Q: What is the target, and where is the site?

A: It is an RNA polymerase sigma-70 region 2 domain-containing protein from Cytophagales, possibly just one domain of it. The site is a helical surface mixing charged and hydrophobic side chains.

Q: Here is the target sequence: MKNEELFLKKLIQNDKAAVKEIFQANVPLLLKYGHRFTNDVSLVDECLVAVFIDLWKNRATLAQNKSIKIYLLETLRHKIEEKLSQLQLKRA

And here is the starting antibody Fv: VH: EVQLVESGGGLVQPGGSLRLSCAASGYTISSYYLHWVRQAPGKGLEWVGYNNLSTGYTNYNEKFKGRFTISSDKSKNTAYLQMNSLRAEDTAVYYCSRDPFLSEDDYWGQGTLVTVSS VL: DIQMTQSPSSLSASVGDRVTITCRASQAIDFLLAWYQQKPGKAPKLLIYSASKLQTGVPSRFSGSGSGTDFTLTISSLQPEDFATYYCQELLSPRGTFGQGTKVEIK

Predicted starting complex, target first:
């Protein structure tokens, strides 16, 4: 993907504006995906913010891994399920 | 080499219970998702549920909620599907699968047959 | 929930034929689709992931295309070992809904 390669280059070069561009391009998909797990809007929103923090932190390794979209989806799923697991334990 | 082996299938009466096992080798199950998928004779694939073994989160097809429970024993590298209040329509081959989500991951067991009949 | 509709439900073809199977999602799923092959008595085998990416060890005669709601699996030159049932699976939801399957019979 031409745009994805450009975003990866900007991220590796420490261009923080690239995080905003990637965020804007992927938020609709990520929200749609996150709400498949839960209707809790604030939980999904919190996890979404955490995903983009993780993208920035792990930017140096993305070029060797999956696409940005796959990374974002997998990371979001993991964060949502961490919180949902905590809620399952509290109800038990 | 990654392998998944289901066991514990058999003939059971309606209203009965059965526990299926999915023994994993070649990897540590606590680091991955594990799905249960079933297939009634002559029918398509139907998702039963999964366990995120790293977080403990479970998610079930609503159709089975309250009757089926997914669990694991990390010391045996084994996942379980506990099936209660079994009905004739639960007759199927049951597979375990390591997360076939977005990745190229393609590990399935060979399946175990559950027959619910009087 | 996302419904996945495969077409056709079955087909008969000769060795060497080009075979096309389609899958339609009830809502847009981006590239989040997989294709599986299943032979009688066996577990499903992954052919294509991420709509178009060929799984390791799968022959290059298999290809996948599409995004959004409409997806296609193509076998460019059918071989005797390709007799099987083929399933698509959406990967947008945590449950991953399967299509109803397409049975490919060799004439």
């Amino acid at each position: 993907m031409k745009n994805e390669e450009l975003f990866l280059k900007k991220l590796i070069q420490n261009d923080k504006a690239a995080v905003k561009e990637i965020f804007q391009a992927n938020v609709p998909l990520l929200l749609k995906y996150g709400h498949r797990f839960t209707n809790d809007v604030s939980l999904v929103d919190e996890c979404l913010v955490a995903v983009f923090i993780d993208l920035w932190k792990n930017r140096a390794t993305l070029a060797q891994n999956k696409s940005i979209k796959i990374y974002l989806l997998e990371t979001l799923r993991h964060k949502i399920e961490e919180k949902l697991s905590q809620l399952q334990l509290k109800r038990a | 080499e990654v392998q998944l082996v289901e066991s514990g299938g058999g003939l059971v009466q309606p209203g009965g219970s059965l526990r299926l096992s999915c023994a994993a080798s070649g990897y540590t199950i606590s680091s991955y998702y594990l799905h249960w998928v079933r297939q009634a004779p002559g029918k398509g694939l139907e998702w039963v549920g999964y366990n995120n073994l790293s977080t403990g989160y479970t998610n079930y097809n609503e159709k089975f909620k309250g009757r089926f429970t997914i669990s694991s024993d990390k010391s045996k590298n084994t996942a379980y599907l506990q099936m209660n209040s079994l009905r004739a329509e639960d007759t199927a081959v049951y597979y375990c699968s390591r997360d076939p989500f977005l990745s190229e991951d393609d590990y399935w067991g060979q399946g175990t047959l559950v027959t619910v009949s009087s | 929930d996302i419904q996945m509709t495969q077409s056709p439900s079955s087909l008969s073809a000769s060795v060497g034929d080009r075979v096309t199977i389609t899958c339609r999602a009830s809502q847009a799923i981006d590239f989040l689709l997989a294709w599986y092959q299943q032979k009688p008595g066996k577990a499903p085998k992954l052919l294509i992931y991420s709509a178009s990416k060929l799984q390791t060890g799968v022959p290059s005669r298999f290809s996948g295309s599409g995004s959004g709601t409409d997806f296609t699996l193509t076998i460019s030159s059918l071989q005797p070992e390709d007799f099987a049932t083929y399933y698509c699976q959406e990967l947008l939801s945590p449950r991953g809904t399967f299509g109803q399957g397409t049975k490919v019979e060799i004439k």

How should I read the answers?

A: Every structure and binding effect here is computed, not measured. Numbering runs sequentially along each chain. Antibody residues are marked heavy-chain or light-chain; the rest are the target's. Each step is compared with the baseline, the best design so far.

Q: Should heavy-chain Y50E be avoided?

A: Yes, predicted binding drops sharply. The tyrosine lies against target E81 and hydrogen-bonds to it. Glutamate would put like charges together, a plausible cause, though the variant has no reliable modelled pose.

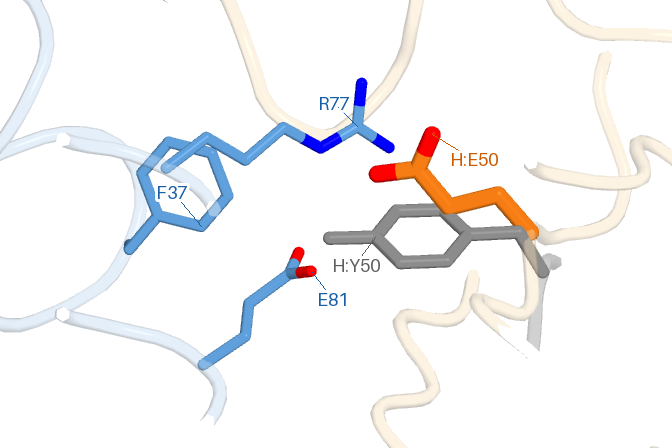
Heavy-chain Y50E is overlaid on the baseline pose near target F37, R77 and E81, with the old side chain gray, the new one orange and target residues blue. These views use one predicted model apiece and draw its polar contacts as dashes; the text follows the consensus of the predictions, so the two can differ.

Q: Should heavy-chain Y33F+Y57R+D99Y with light-chain S93R go into affinity maturation?

A: No; the set is predicted to undermine binding badly, and its pose is uncertain. It removes the heavy-chain hydroxyl that bonds to target E81, the ring lying along E81, L84, S85 and Q88, and the salt bridge to R77. It also puts a light-chain arginine beside target R36. No single mutation can be blamed.

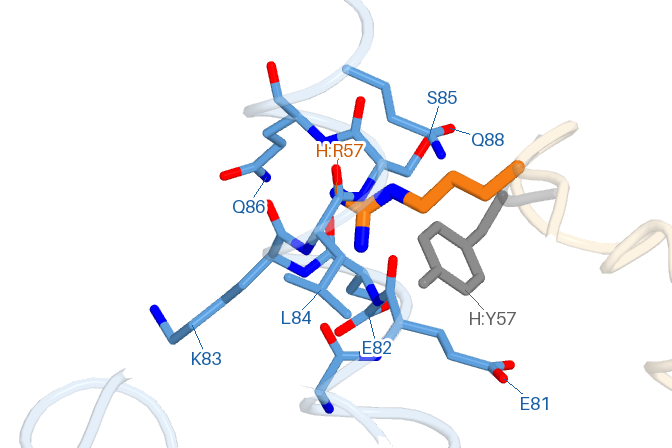
Heavy-chain Y57R is overlaid on the baseline pose beside target E81, L84, S85 and Q88.

Q: Tell me what heavy-chain Y33F+Y50H with light-chain F31L+P94L does to affinity.

A: Lowers it, by prediction. Both heavy-chain tyrosines hydrogen-bond to target E81, while light-chain F31 rests on target K69 and I70, and light-chain P94 on target R36 and F37. Without a dependable new pose, it is unclear which change matters.

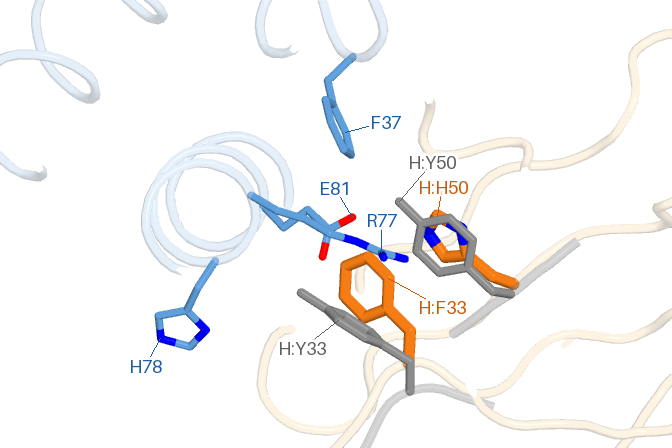
Heavy-chain Y33F+Y50H is overlaid on the baseline pose near target F37, R77, H78 and E81.

Q: Should light-chain P94R be avoided?

A: Not necessarily; it is predicted to be neutral, so the baseline stays. Where proline touches target R36 and F37, arginine contacts H35 and R36 and hydrogen-bonds to N39 and the H35 backbone. The antibody shifts, and heavy-chain Y50 and N52 lose their bonds to target E81, with the tyrosine bonding to the target's R36 backbone instead. Gains and losses may cancel.

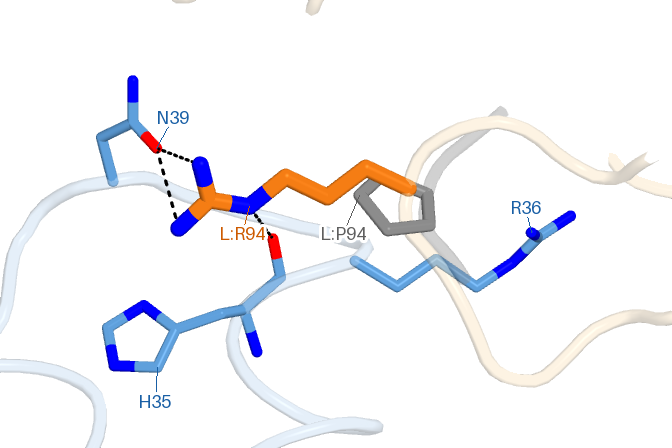
Light-chain P94R is shown near target H35, R36 and N39, with the old binder overlaid on the new pose.

Q: Does light-chain L92F belong in the maturation round?

A: Yes; it is predicted to boost binding and becomes the baseline. Phenylalanine keeps leucine's contacts with target K32 and Y33 and also reaches R36. A broad ring probably suits that tyrosine and the long carbon stems of the basic residues. Elsewhere, heavy-chain Y50 gains a hydrogen bond to target R77, while the light-chain A28 backbone loses one to target K32.

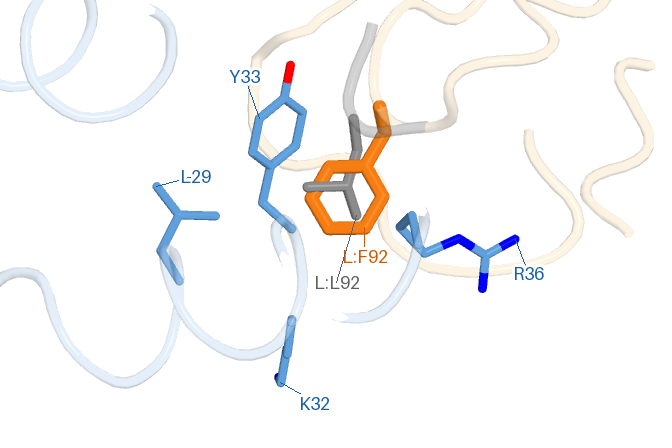
Light-chain L92F is shown with target L29, K32, Y33 and R36.

Q: What does heavy-chain Y33I+Y50S+Y57R+P100S do to affinity?

A: Lowers it greatly in the prediction, leaving no trustworthy pose. The tyrosines all press against target E81, and heavy-chain Y33 and Y50 hydrogen-bond to both it and target R77. The proline has no lasting contact. Stripping out the rings may dismantle this patch, but the effects cannot be separated.

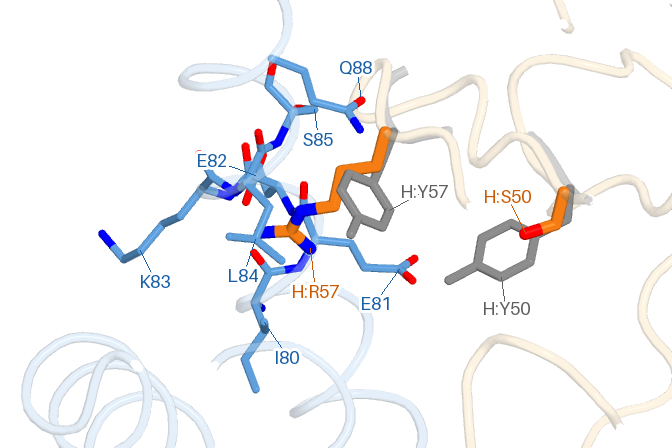
Heavy-chain Y50S+Y57R is overlaid on the baseline pose near target E81, L84, S85 and Q88.

Q: Is heavy-chain Y57W one to avoid?

A: Not necessarily; modelled binding is about the same, and tyrosine stays. Tryptophan covers the same target residues, E81, L84, S85 and Q88, while hydrogen bonds from heavy-chain Y50 to target R77 and heavy-chain T58 to target Q88 disappear. The larger ring seems to fit without adding anything.

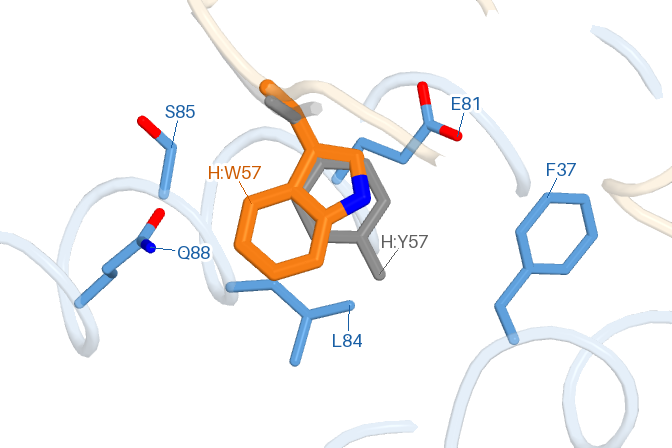
Heavy-chain Y57W is shown with target F37, E81, L84, S85 and Q88.

Q: Should light-chain F92V go into the maturation round?

A: No; it is expected to weaken binding severely. Phenylalanine spans target K32, Y33 and R36, and the valine variant cannot be placed with confidence. Since leucine serves here and phenylalanine does better, short, branched valine probably lacks the reach.

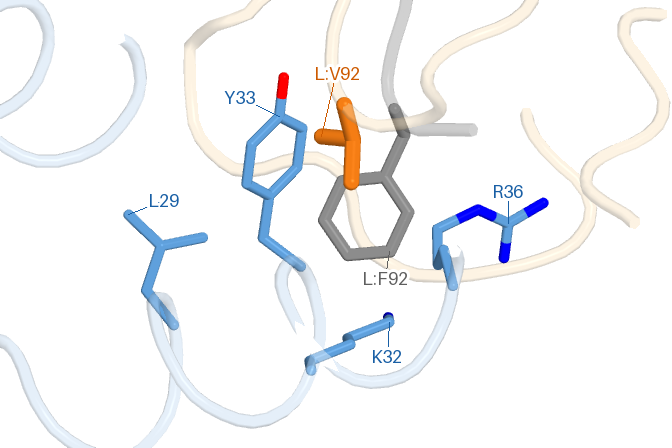
Light-chain F92V is shown with target L29, K32, Y33 and R36.

Q: Tell me how heavy-chain N52K+G56S with light-chain D30P+L32F affects affinity.

A: Computed affinity falls steeply. In the baseline, heavy-chain N52 hydrogen-bonds to target E81, and heavy-chain G56 grazes target S85 and Q88. The light-chain aspartate touches target L29, and the leucine touches target Y33 and L73. Added bulk or a proline-constrained loop could spoil the fit, but no clear pose emerges to tell.

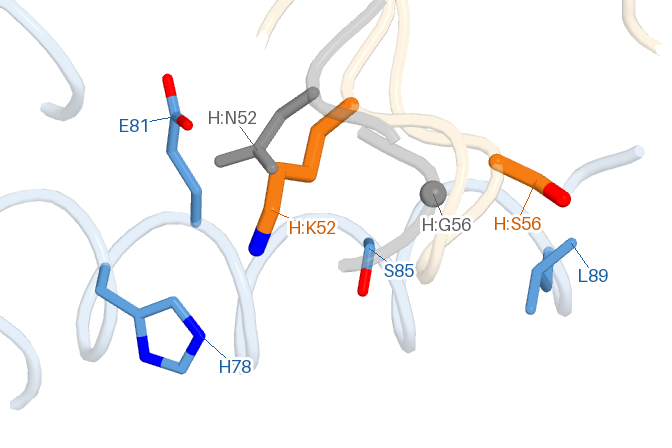
Heavy-chain N52K+G56S is overlaid on the baseline pose near target H78, E81, S85 and L89.

Q: Should heavy-chain Y33R be avoided?

A: No, it boosts predicted binding and joins the baseline. Tyrosine hydrogen-bonds to target R77 and E81; arginine forms salt bridges with E74 and E81 while still lying against R77. Pairing with those acids apparently outweighs the nearby like charge and the loss of hydrogen bonds from heavy-chain Y50 to target R77 and heavy-chain T58 to target Q88.

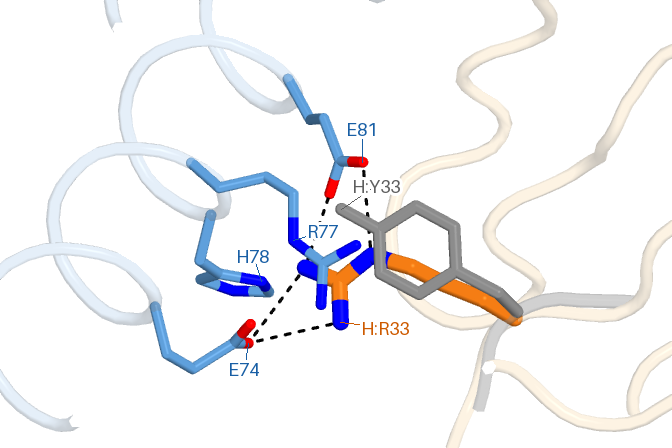
Heavy-chain Y33R is shown with target E74, R77, H78 and E81.

Q: Should heavy-chain R33L+L34I with light-chain F92L+P94N go forward for maturation?

A: No; predicted binding is far weaker. Heavy-chain R33L gives up the salt bridges, while heavy-chain position 34 has no stable contact either way. Light-chain F92L loses target R36, and light-chain P94N trades packing against target R36 and F37 for glancing contact with H35 and R36. The antibody moves, forming new bonds to R36 as heavy-chain Y50 leaves target E81. Removing both earlier gains probably contributes.

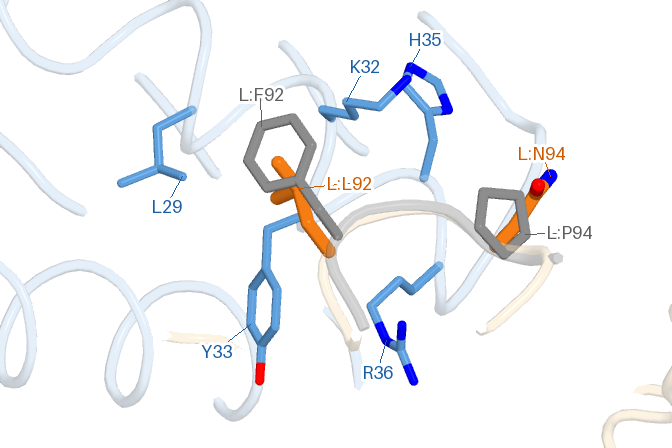
Light-chain F92L+P94N is shown near target L29, K32, Y33, H35 and R36, with the old binder overlaid on the new pose.

Q: What happens to affinity with heavy-chain S54D+D106E and light-chain L32M+Q55R?

A: It is predicted to rise, and the whole set enters the baseline. Heavy-chain S54 only brushes target H78, whereas aspartate hydrogen-bonds to it. Flexible light-chain M32 keeps leucine's contact with target L73 and adds Y33. Heavy-chain position 106 and light-chain position 55 make no persistent contact before or after. The aspartate and methionine are thus the likelier contributors, though neither is tested alone.

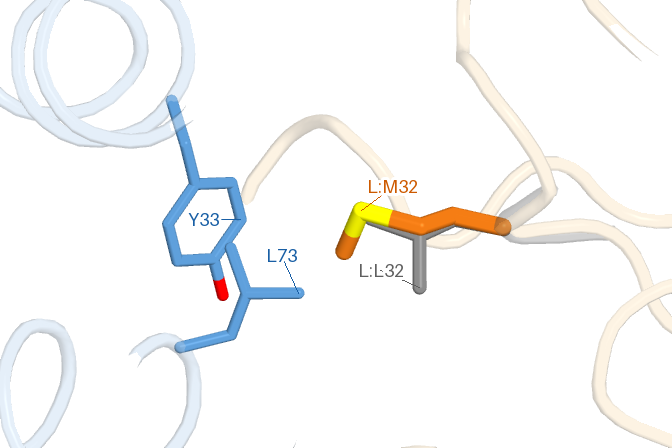
Light-chain L32M is shown with target Y33 and L73.

Q: Should I avoid heavy-chain G56T+D99Y with light-chain D30Y+P94A?

A: Yes, modelled binding drops a long way, and the pose is unresolved. The set removes the salt bridges from heavy-chain D99 to target R77 and light-chain D30 to target K69. It also replaces the glycine near target S85 and the proline against target R36 and F37. Lost charge and added bulk are both possible causes.

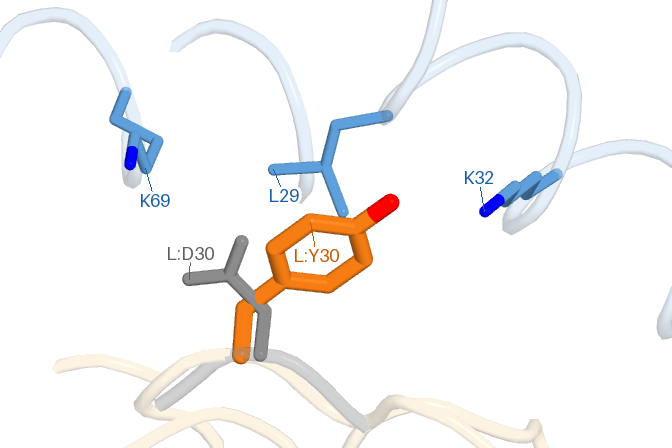
Light-chain D30Y is overlaid on the baseline pose near target L29, K32 and K69.

Q: Should light-chain F31L go into the maturation round?

A: Optional; predicted binding seems unaffected, and the baseline keeps phenylalanine. The ring rests on target K69, I70 and L73, whereas leucine merely skims K69. That packing apparently contributes less than its extent suggests.

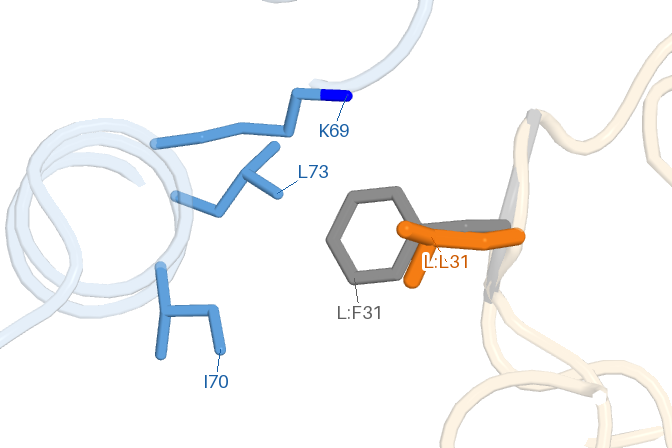
Light-chain F31L is shown with target K69, I70 and L73.

Q: Tell me what heavy-chain Y57F+D99E with light-chain M32L+P94G does to affinity.

A: Lowers it, as modelled. The heavy-chain replacements preserve the packing along target E81, L84, S85 and Q88 and the salt bridge to R77. Light-chain M32L loses target L73, and light-chain P94G leaves only faint contact with target F37 and R77. That suggests the light-chain mutations are responsible, without isolating either.

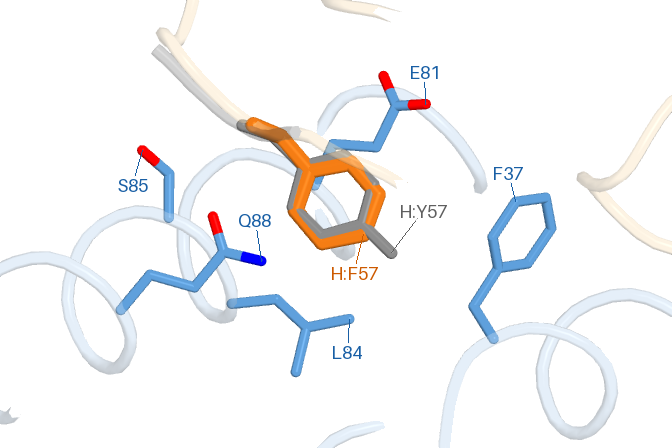
Heavy-chain Y57F is shown with target F37, E81, L84, S85 and Q88.

Q: Should heavy-chain D99A be avoided?

A: Not necessarily; it is neutral in the prediction and is not carried forward. Alanine loses the salt bridge to target R77, but heavy-chain Y50 regains a hydrogen bond to that arginine, which may compensate. So losing this bridge is unlikely by itself to explain the sets containing heavy-chain D99Y.

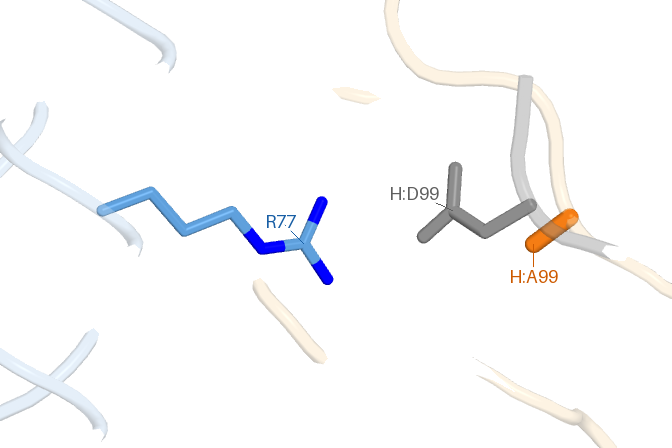
Heavy-chain D99A is shown with target R77.

Q: Which design comes out best overall?

A: The one with heavy-chain Y33R+S54D+D106E and light-chain L32M+Q55R+L92F. It is predicted to bind far better than the start, with a confidently modelled interface.

Its sequence is: VH: EVQLVESGGGLVQPGGSLRLSCAASGYTISSYRLHWVRQAPGKGLEWVGYNNLDTGYTNYNEKFKGRFTISSDKSKNTAYLQMNSLRAEDTAVYYCSRDPFLSEDEYWGQGTLVTVSS VL: DIQMTQSPSSLSASVGDRVTITCRASQAIDFMLAWYQQKPGKAPKLLIYSASKLRTGVPSRFSGSGSGTDFTLTISSLQPEDFATYYCQELFSPRGTFGQGTKVEIK

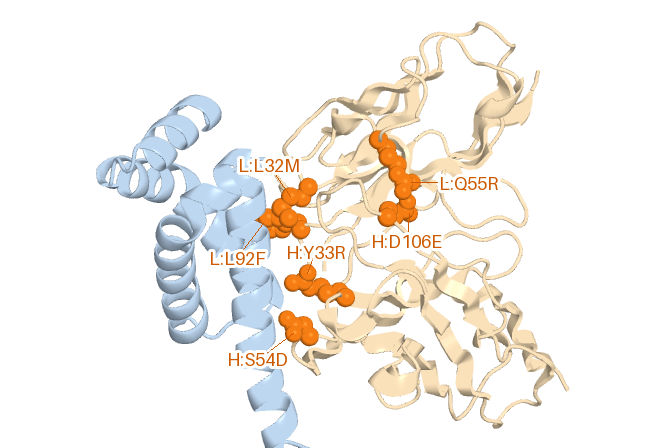
The final complex is shown with the target pale blue, the binder pale orange and side chains that differ from the start as orange spheres.

Q: What does this target want from a binder?

A: The predictions most clearly favor arginine at heavy-chain 33, bridging target E74 and E81, and phenylalanine at light-chain 92, covering target L29, K32, Y33 and R36. Around target E81, they favor keeping the hydrogen-bond donors heavy-chain Y50 and N52, and an aromatic ring at heavy-chain 57. Aspartate at heavy-chain 54, facing target H78, and methionine at light-chain 32, against target Y33 and L73, are supported only as part of a set.

Heavy-chain 99 and light-chain 31 and 94 each tolerate the one substitution tried alone. The predictions argue against an acid at heavy-chain 50, a short side chain at light-chain 92, and replacing several of the residues that face target E81 at once.